A nanobody against a TPR_4 protein: a walk through the interface

The most distinctive residue at this site was a tryptophan near the start of the target chain, a broad aromatic surface beside several positively charged arginines and lysines. The target was a tetratricopeptide TPR_4 protein from Brevundimonas subvibrioides, and the binder was a nanobody, a single antibody domain that makes contact mostly through three loops, CDR1 to CDR3. Both the structures and the verdicts on binding described here were computed, never measured, so whether any of these designs really binds is unknown.

Target sequence: MPEGRWAKILDLASDRAVRRPEIYHATRSGRHPGKLERVKIWRAIGNLTRAGLLTHTRQGFLATDDGRRALREAHRGQNG
Starting nanobody: EVQLVESGGGLVQAGGSLRLSCVASGIISSNAFLAWYRQPPGNERDWVATIVGGLTLYADSVKGRFTVSRDNAKNTLYLQMNSLEPEDTATYYCWDDDHSIWGQGTLVTVSS

Predicted complex (target, then binder):
């Protein structure tokens, strides 16, 4: 798994739409949970959405085809 | 901590070319999510291009004209802008998602 908040969010959202609380709990730092960590996660969700890697559905956030492709390319870079 | 510094903006005639640079002052992962955004005068900040995990993505309005790239040895993100139009006039910002930081911006003005 590539490091980075973007990769964790896209991996979580690859198979089904996920809501913000689930994203927060799955991607937050365990040592320093709080308002700042929540803001960083919310900002990452927003930037992934604006870049077309994530989409906001009625059921939550879901990785787009481009988002899943970005994750696969990052894995190839790690393995290659 | 990591800081981003954009440069290369300026005044250019329509049809011209310009290359923007964004130099990072700290360690940036080779898999980092890096992007260019722009804010036209009086408008919201718009996504322009992303380079992430070896993948490059572009807004429809710049496809075929702009190219994002990075040089990991120089800790630098680039935006090559060709066939510039007056509508490309904006302050251009680079973004590093891993560190959740913006650069200060560099102004690009495209004259008709």
């Amino acid at each position: 798994m590539p490091e980075g908040r973007w990769a964790k969010i896209l991996d979580l959202a690859s198979d089904r739409a996920v809501r913000r609380p689930e994203i927060y709990h799955a991607t937050r730092s365990g040592r320093h949970p709080g308002k700042l960590e929540r803001v960083k996660i919310w900002r990452a969700i927003g930037n992934l959405t604006r870049a077309g890697l994530l989409t906001h559905t009625r059921q939550g956030f879901l990785a787009t085809d481009d988002g899943r492709r970005a994750l696969r390319e990052a894995h190839r870079g790690q393995n290659g | 901590e990591v800081q981003l510094v954009e440069s290369g903006g300026g005044l250019v005639q329509a049809g011209g070319s310009l290359r923007l640079s964004c130099v990072a002052s700290g360690i940036i992962s080779s898999n980092a999510f890096l992007a260019w955004y722009r804010q036209p005068p009086g408008n919201e900040r718009d996504w322009v291009a992303t380079i992430v995990g070896g993948l490059t993505l572009y807004a429809d309005s710049v496809k075929g004209r702009f190219t994002v790239s990075r040089d990991n040895a120089k800790n630098t993100l680039y935006l090559q802008m060709n066939s510039l139009e007056p509508e490309d006039t904006a302050t251009y910002y680079c973004w590093d998602d891993d560190h959740s930081i913006w650069g200060q911006g560099t102004l690009v003005t495209v004259s008709s």

Residues were numbered sequentially along each chain. The tryptophan was the target's Trp6. In the starting design, the binder's Phe33 (CDR1) and Val52 (CDR2) both rested against it. Leu55 (CDR2) lay on the target's Arg69, Ala70 and Glu73, while Ser100 (CDR3) hydrogen-bonded to Arg5. Each round below tested one or two replacements against the baseline, meaning the best design so far.

The first round tried L55Y in CDR2. It was probably a worse binder, by the model's estimate, and the baseline stayed as it was. Leu55 had packed against the target's Arg69, Ala70 and Glu73; the model could not place Tyr55 reliably. Tyrosine is bulkier and carries a polar hydroxyl, which may have suited this spot poorly.

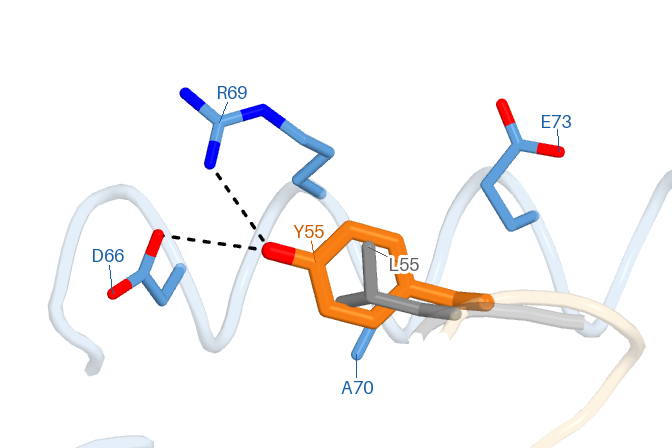
L55Y near the target's Asp66, Arg69, Ala70 and Glu73, with the old side chain in gray, the new one in orange and the target in blue. Here and below, any dashes link polar atoms that lie close in one sampled model; a bond that most other predictions lack is treated as absent in the text.

The next round tried G54R, one position earlier in CDR2. In this binder, G54R was predicted to boost binding, and it became the new baseline. Gly54 had made no lasting contact. Arg54 formed a hydrogen bond from its backbone to the target's Glu73, and Val52 now also touched Ala74. Arg54 also sat near Arg76, a like charge, but the attraction between arginine and acidic Glu73 may have outweighed that.

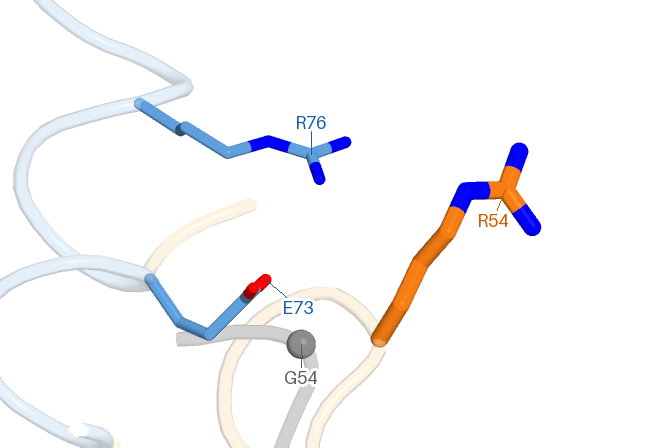
G54R beside the target's Glu73 and Arg76.

Two CDR2 replacements came together next, V52T and L57S. The V52T, L57S form of the binder was predicted to grip the target far less tightly, and it was dropped. Val52 had packed on the target's Ala70, Glu73 and Ala74, and Leu57 on Leu53; neither new side chain could be placed with confidence. Both replacements put a polar hydroxyl where a greasy side chain had been, a likely cost, though the round could not divide the blame.

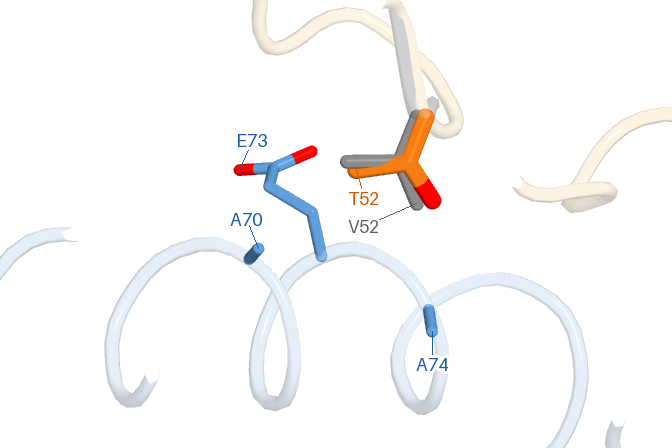
V52T laid onto the earlier design's pose, near the target's Ala70, Glu73 and Ala74.

Attention moved to CDR3 with D97F. This replacement left the binder about equally good, by prediction, and the baseline was kept. Asp97 had packed on the target's Gly4 and Trp6, and its side chain had hydrogen-bonded to Trp6 and to the backbone of Arg5 and Trp6. Phe97 instead packed on Trp6, Asn47 and Leu48, while Asp98 picked up a hydrogen bond to Trp6. Aromatic packing may have made up for the lost polar contacts.

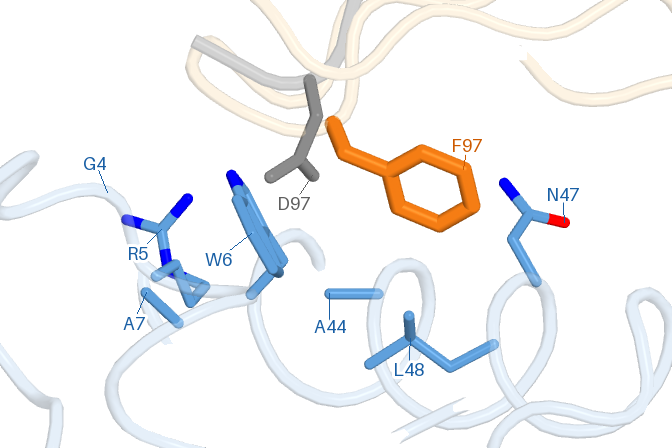
D97F among target residues including Arg5, Trp6, Asn47 and Leu48.

S100V followed, also in CDR3. Grafting it onto the baseline was predicted to loosen the grip on the target, so Ser100 stayed. Ser100 had hydrogen-bonded to the target's Arg5; Val100 had no dependable position in the model. A valine side chain cannot hydrogen-bond, which probably explains at least part of the loss.

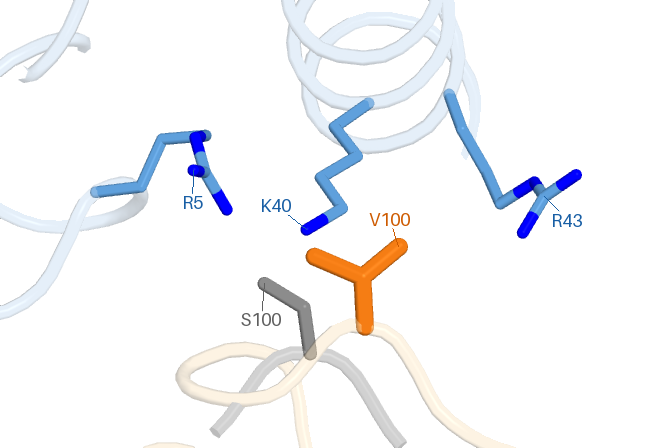
S100V near the target's Arg5, Lys40 and Arg43.

D98S was tried next, again in CDR3. Set against the baseline, it was predicted to be roughly equivalent, and it was not carried forward. Asp98's side chain had hydrogen-bonded to the backbone of the target's Gly4. Ser98 made only slight contact with Glu3 and Gly4, while Asn31 in CDR1 gained packing on Gly77. The contacts do not settle why the change cost so little.

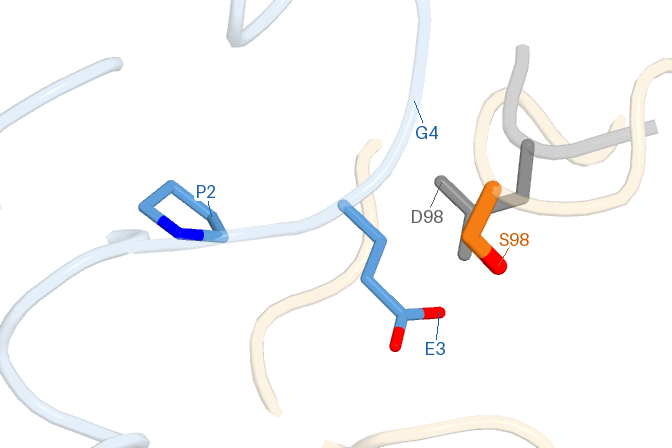
D98S near the target's Pro2, Glu3 and Gly4.

S29Y in CDR1 was then paired with L55F in CDR2. The pair was probably a much worse binder, according to the prediction, and the baseline stood. Ser29 had made no lasting contact, whereas Leu55 had packed on the target's Arg69, Ala70 and Glu73. Neither new aromatic ring was placed reliably, so the contacts cannot say which one did the harm.

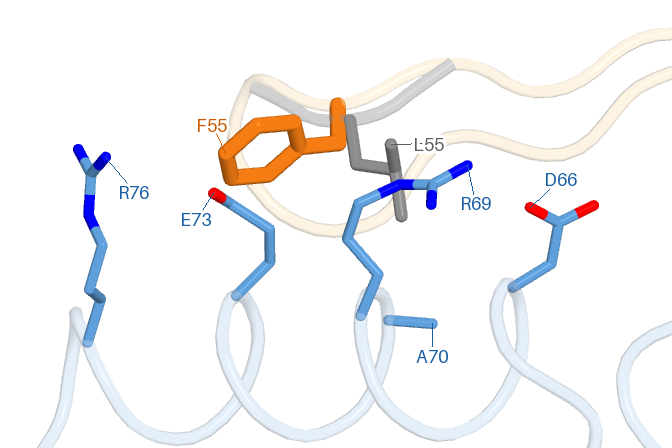
L55F laid onto the earlier design's pose, near the target's Asp66, Arg69, Ala70, Glu73 and Arg76.

L55V tested the same CDR2 position alone. In this binder, it was predicted to reduce binding greatly, and Leu55 was retained. The leucine's packing on the target's Arg69, Ala70 and Glu73 gave way to a valine without a trustworthy position. Valine is shorter, so it may have filled the contact less well.

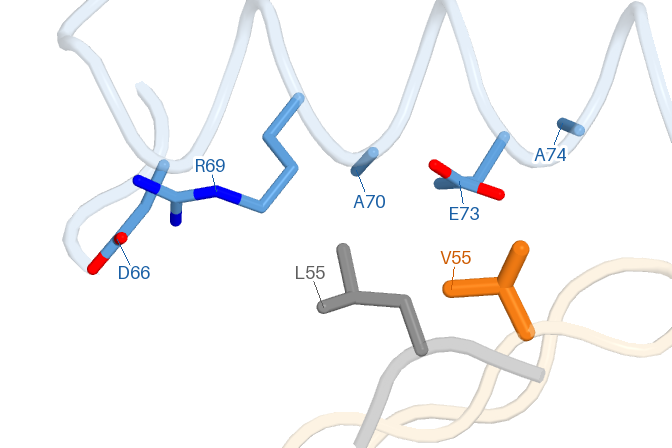
L55V near the target's Asp66, Arg69, Ala70, Glu73 and Ala74.

L55F returned, this time with H99R in CDR3. The L55F, H99R form was predicted to grip the target less tightly, and the baseline was unchanged. Phe55 kept Leu55's contacts with Arg69, Ala70 and Glu73 and added Asp66. His99 had touched nothing steadily; Arg99 only grazed Lys40, another positive charge. Arg54 also lost its backbone hydrogen bond to Glu73, along with its closeness to Arg76. The like charges at Lys40 may have hurt, but the two replacements were not separated.

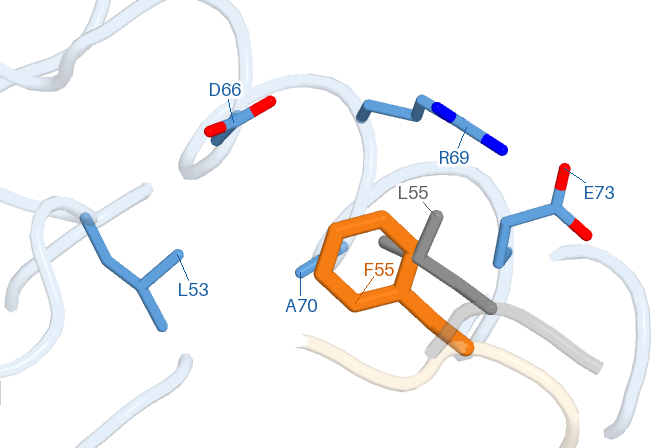
L55F against the target's Leu53, Asp66, Arg69, Ala70 and Glu73.

L55P came next, on its own. It left the binder much weaker, by prediction, and was set aside. Leu55's packing on the target's Arg69, Ala70 and Glu73 was replaced by a proline the model could not position securely. Proline stiffens the backbone and offers a smaller greasy surface, either of which may have counted against it.

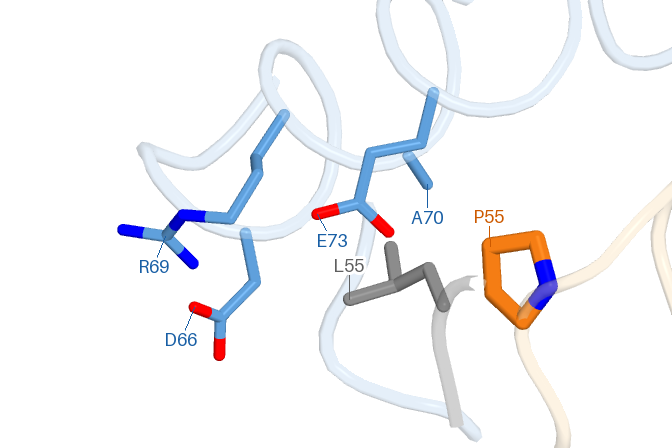
L55P near the target's Asp66, Arg69, Ala70 and Glu73.

F33Y turned to CDR1. Grafting it onto the baseline was predicted to loosen the grip, so Phe33 stayed. Phe33 had packed on the target's Trp6, Ala7, Leu10, Leu53, Ala70 and Ala74; Tyr33 touched Trp6, Leu48 and Leu53. In CDR2, Val52 lost Ala74, Leu55 lost Glu73, and Arg54 lost its backbone hydrogen bond to Glu73. The added hydroxyl was perhaps unwelcome in such greasy surroundings.

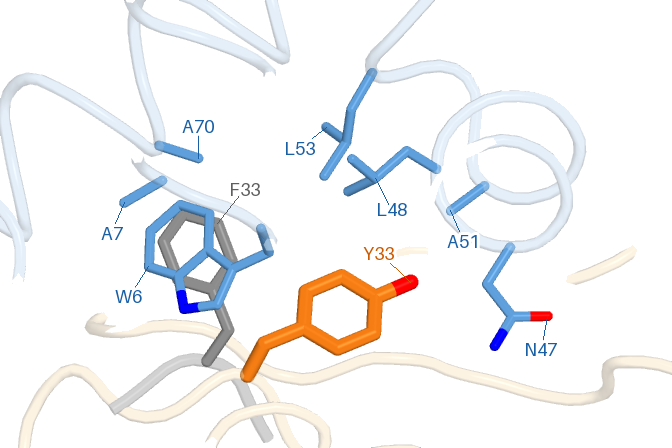
F33Y among target residues including Trp6, Leu48, Leu53 and Ala70.

F33L tested the same position. Measured against the baseline, it was predicted to be better, and it was carried forward. Leu33 kept only the packing on the target's Trp6, giving up Phe33's wider set of contacts, while Asp98 gained a hydrogen bond to Trp6. Leucine stays greasy but is smaller, which may have eased the fit; the contacts alone do not prove it.

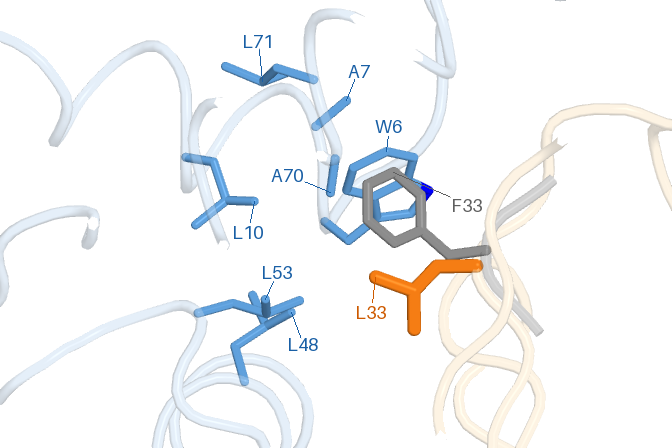
F33L among target residues including Trp6, Ala7, Leu10 and Leu53.

Two CDR2 replacements, V52I and L55F, were then made together. The pair was probably a better binder, by prediction, and became the new baseline. Ile52 kept Val52's packing on the target's Trp6 but lost Glu73 and Ala74; Phe55 held Leu55's contacts with Arg69, Ala70 and Glu73. The backbones of Asn31 and Asp97 gained hydrogen bonds to Trp6 and Arg5. In exchange, Arg54 lost its backbone hydrogen bond and salt bridge with Glu73, and Asp97 its packing on Trp6. Both new side chains were larger and greasy, which may have helped, but neither can take the credit alone.

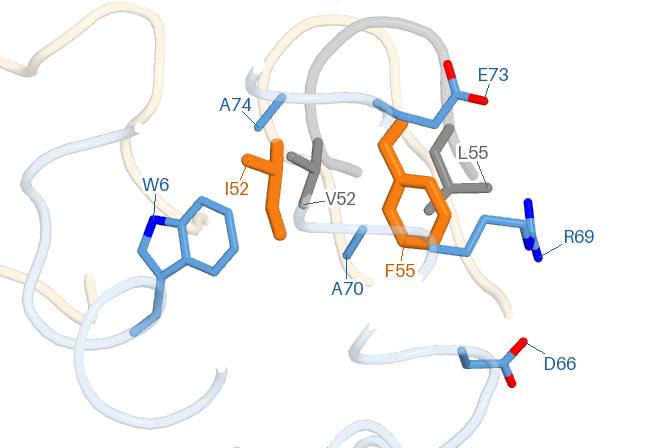
L55F and V52I near the target's Trp6, Asp66, Arg69, Ala70, Glu73 and Ala74.

In CDR3, D98L was combined with S100P. In this binder, the pair was predicted to reduce binding severely, and it was rejected. Asp98 had hydrogen-bonded to the target's Arg5 through its backbone, and to Arg5's backbone through its side chain. Ser100 had packed on Lys40 and made a backbone hydrogen bond to Arg43. Neither replacement was placed with confidence. Losing a negative charge beside basic residues may have contributed, though the effects were not separated.

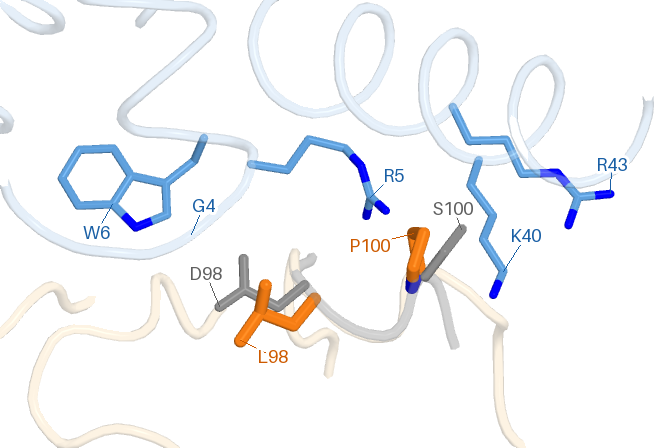
S100P and D98L near the target's Gly4, Arg5, Trp6, Lys40 and Arg43.

L57A went back to CDR2. The L57A form was predicted to grip the target more tightly, and it became the baseline. Leu57 had packed on the target's Asp66; Ala57 packed on Arg50 and Ala51 as the whole pose shifted. Asn31 gained Trp6, Leu33 gained Asn47 and Tyr37 gained Arg43, while Tyr37 lost its packing on Asn47 and its hydrogen bond to that residue's backbone, and Trp47 lost Ala51. The smaller side chain may have allowed the closer settling.

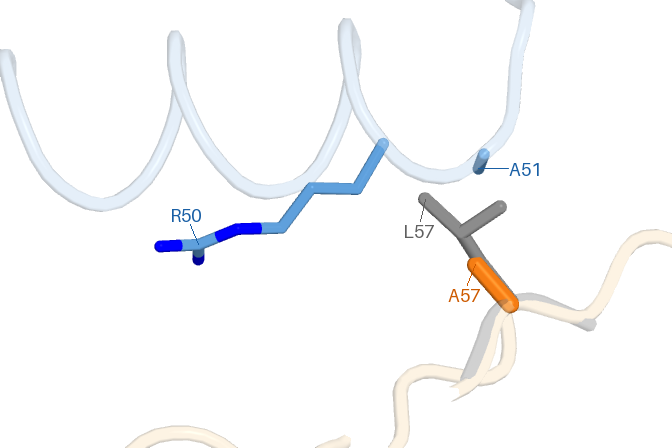
L57A near the target's Arg50 and Ala51, with the old binder laid onto the new pose.

D97N replaced the CDR3 aspartate. It left the binder far weaker, by prediction, and was not kept. Asp97 had joined the target's Arg5 through a backbone hydrogen bond and a salt bridge. Asn97 kept the first and packed on Ala44, and Leu33 gained Leu48, but uncharged asparagine cannot form a salt bridge. That loss is the likeliest reason.

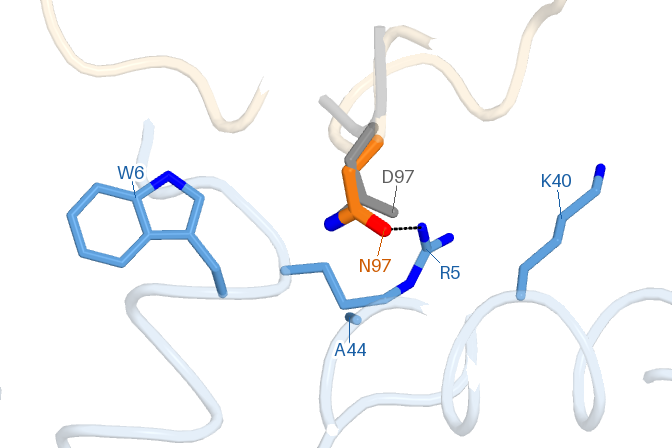
D97N near the target's Arg5, Trp6, Lys40 and Ala44.

F55L and D97Y were tried together. Grafting them onto the baseline was predicted to loosen its grip badly, so both were discarded. Phe55 had packed on the target's Leu53, Asp66 and Ala70; Leu55 moved to Arg69, Ala70 and Glu73. Tyr97 gave up both links to Arg5, packing instead on Trp6, Asn47 and Leu48 and hydrogen-bonding to Asn47's backbone. The pose shifted: Leu33 gained Leu53 and Tyr37 regained Asn47, but Asn31 lost Trp6 and Ala74. Losing the charge pair probably hurt, though F55L may share the blame.

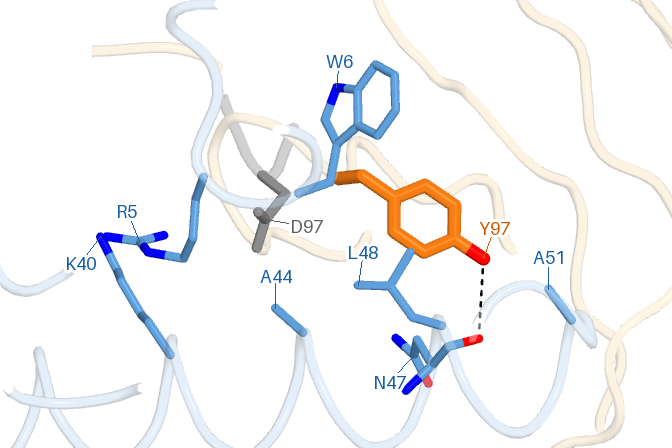
D97Y among target residues including Arg5, Trp6, Asn47 and Leu48.

F55W was paired with S100L. Compared with the baseline, the pair was predicted to be worse, and the baseline held. Trp55 kept Phe55's contacts with the target's Leu53, Asp66 and Ala70 and added Arg69 and Glu73. Leu100 still packed on Arg5 and Lys40 but lost Ser100's hydrogen bond to Arg5, and Asp97 lost both its links there. The weakened polar hold on Arg5 may explain the result better than the broader packing at 55, but the pair was not split.

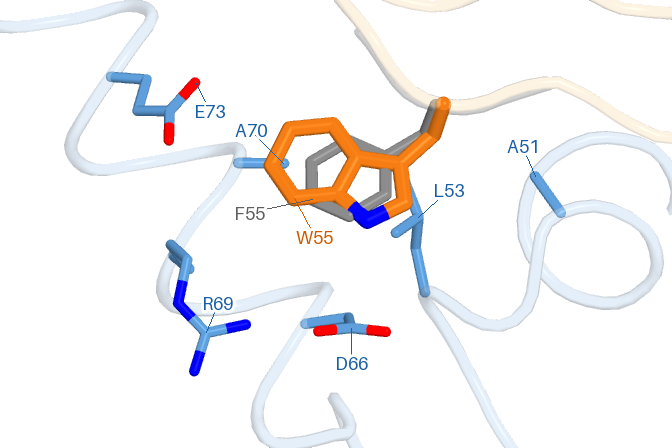
F55W against the target's Ala51, Leu53, Asp66, Arg69, Ala70 and Glu73.

The overall best was therefore the design carrying G54R, F33L, V52I, L55F and L57A, predicted to bind far better than the start.

Final nanobody: EVQLVESGGGLVQAGGSLRLSCVASGIISSNALLAWYRQPPGNERDWVATIIGRFTAYADSVKGRFTVSRDNAKNTLYLQMNSLEPEDTATYYCWDDDHSIWGQGTLVTVSS

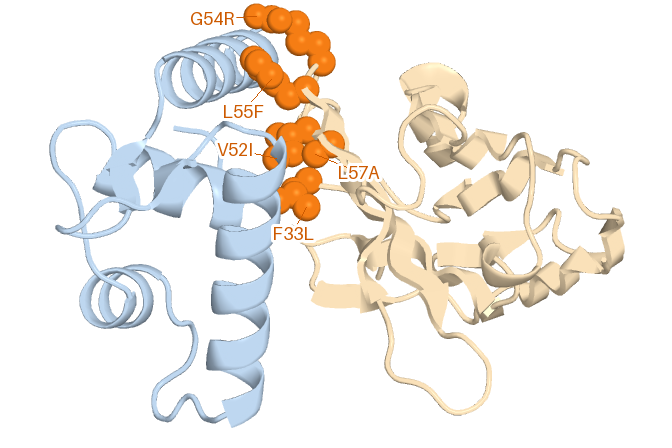
The whole final complex, with the target in pale blue, the binder in pale orange and the side chains that differ from the start as orange spheres.

What did this target want from a binder? Around Trp6, the predictions favored greasy side chains without hydroxyls: leucine at 33, ahead of phenylalanine and tyrosine, and isoleucine at 52, though that was tested only alongside L55F. At 55, phenylalanine served the final design, but never proved itself alone and lost in two other pairings; tyrosine, valine and proline each fared worse than leucine. At 57, small alanine was favored, and at 54, arginine, which paired with Glu73 in the final model.

In CDR3, the predictions favored polar and acidic groups facing Arg5. Ser100 was best left alone, since valine cost binding by itself. Asp97 mattered in the later design, where asparagine failed badly, although phenylalanine had been tolerated earlier. Position 98 accepted serine in an early design; leucine there was tried only with S100P. Tyr37, Trp47 and Trp95, never varied, also supported the interface around Arg43, Asn47 and Arg50. The things to avoid were hydroxyls in the greasy center, a shortened or rigid residue at 55, and the loss of polar partners for Arg5.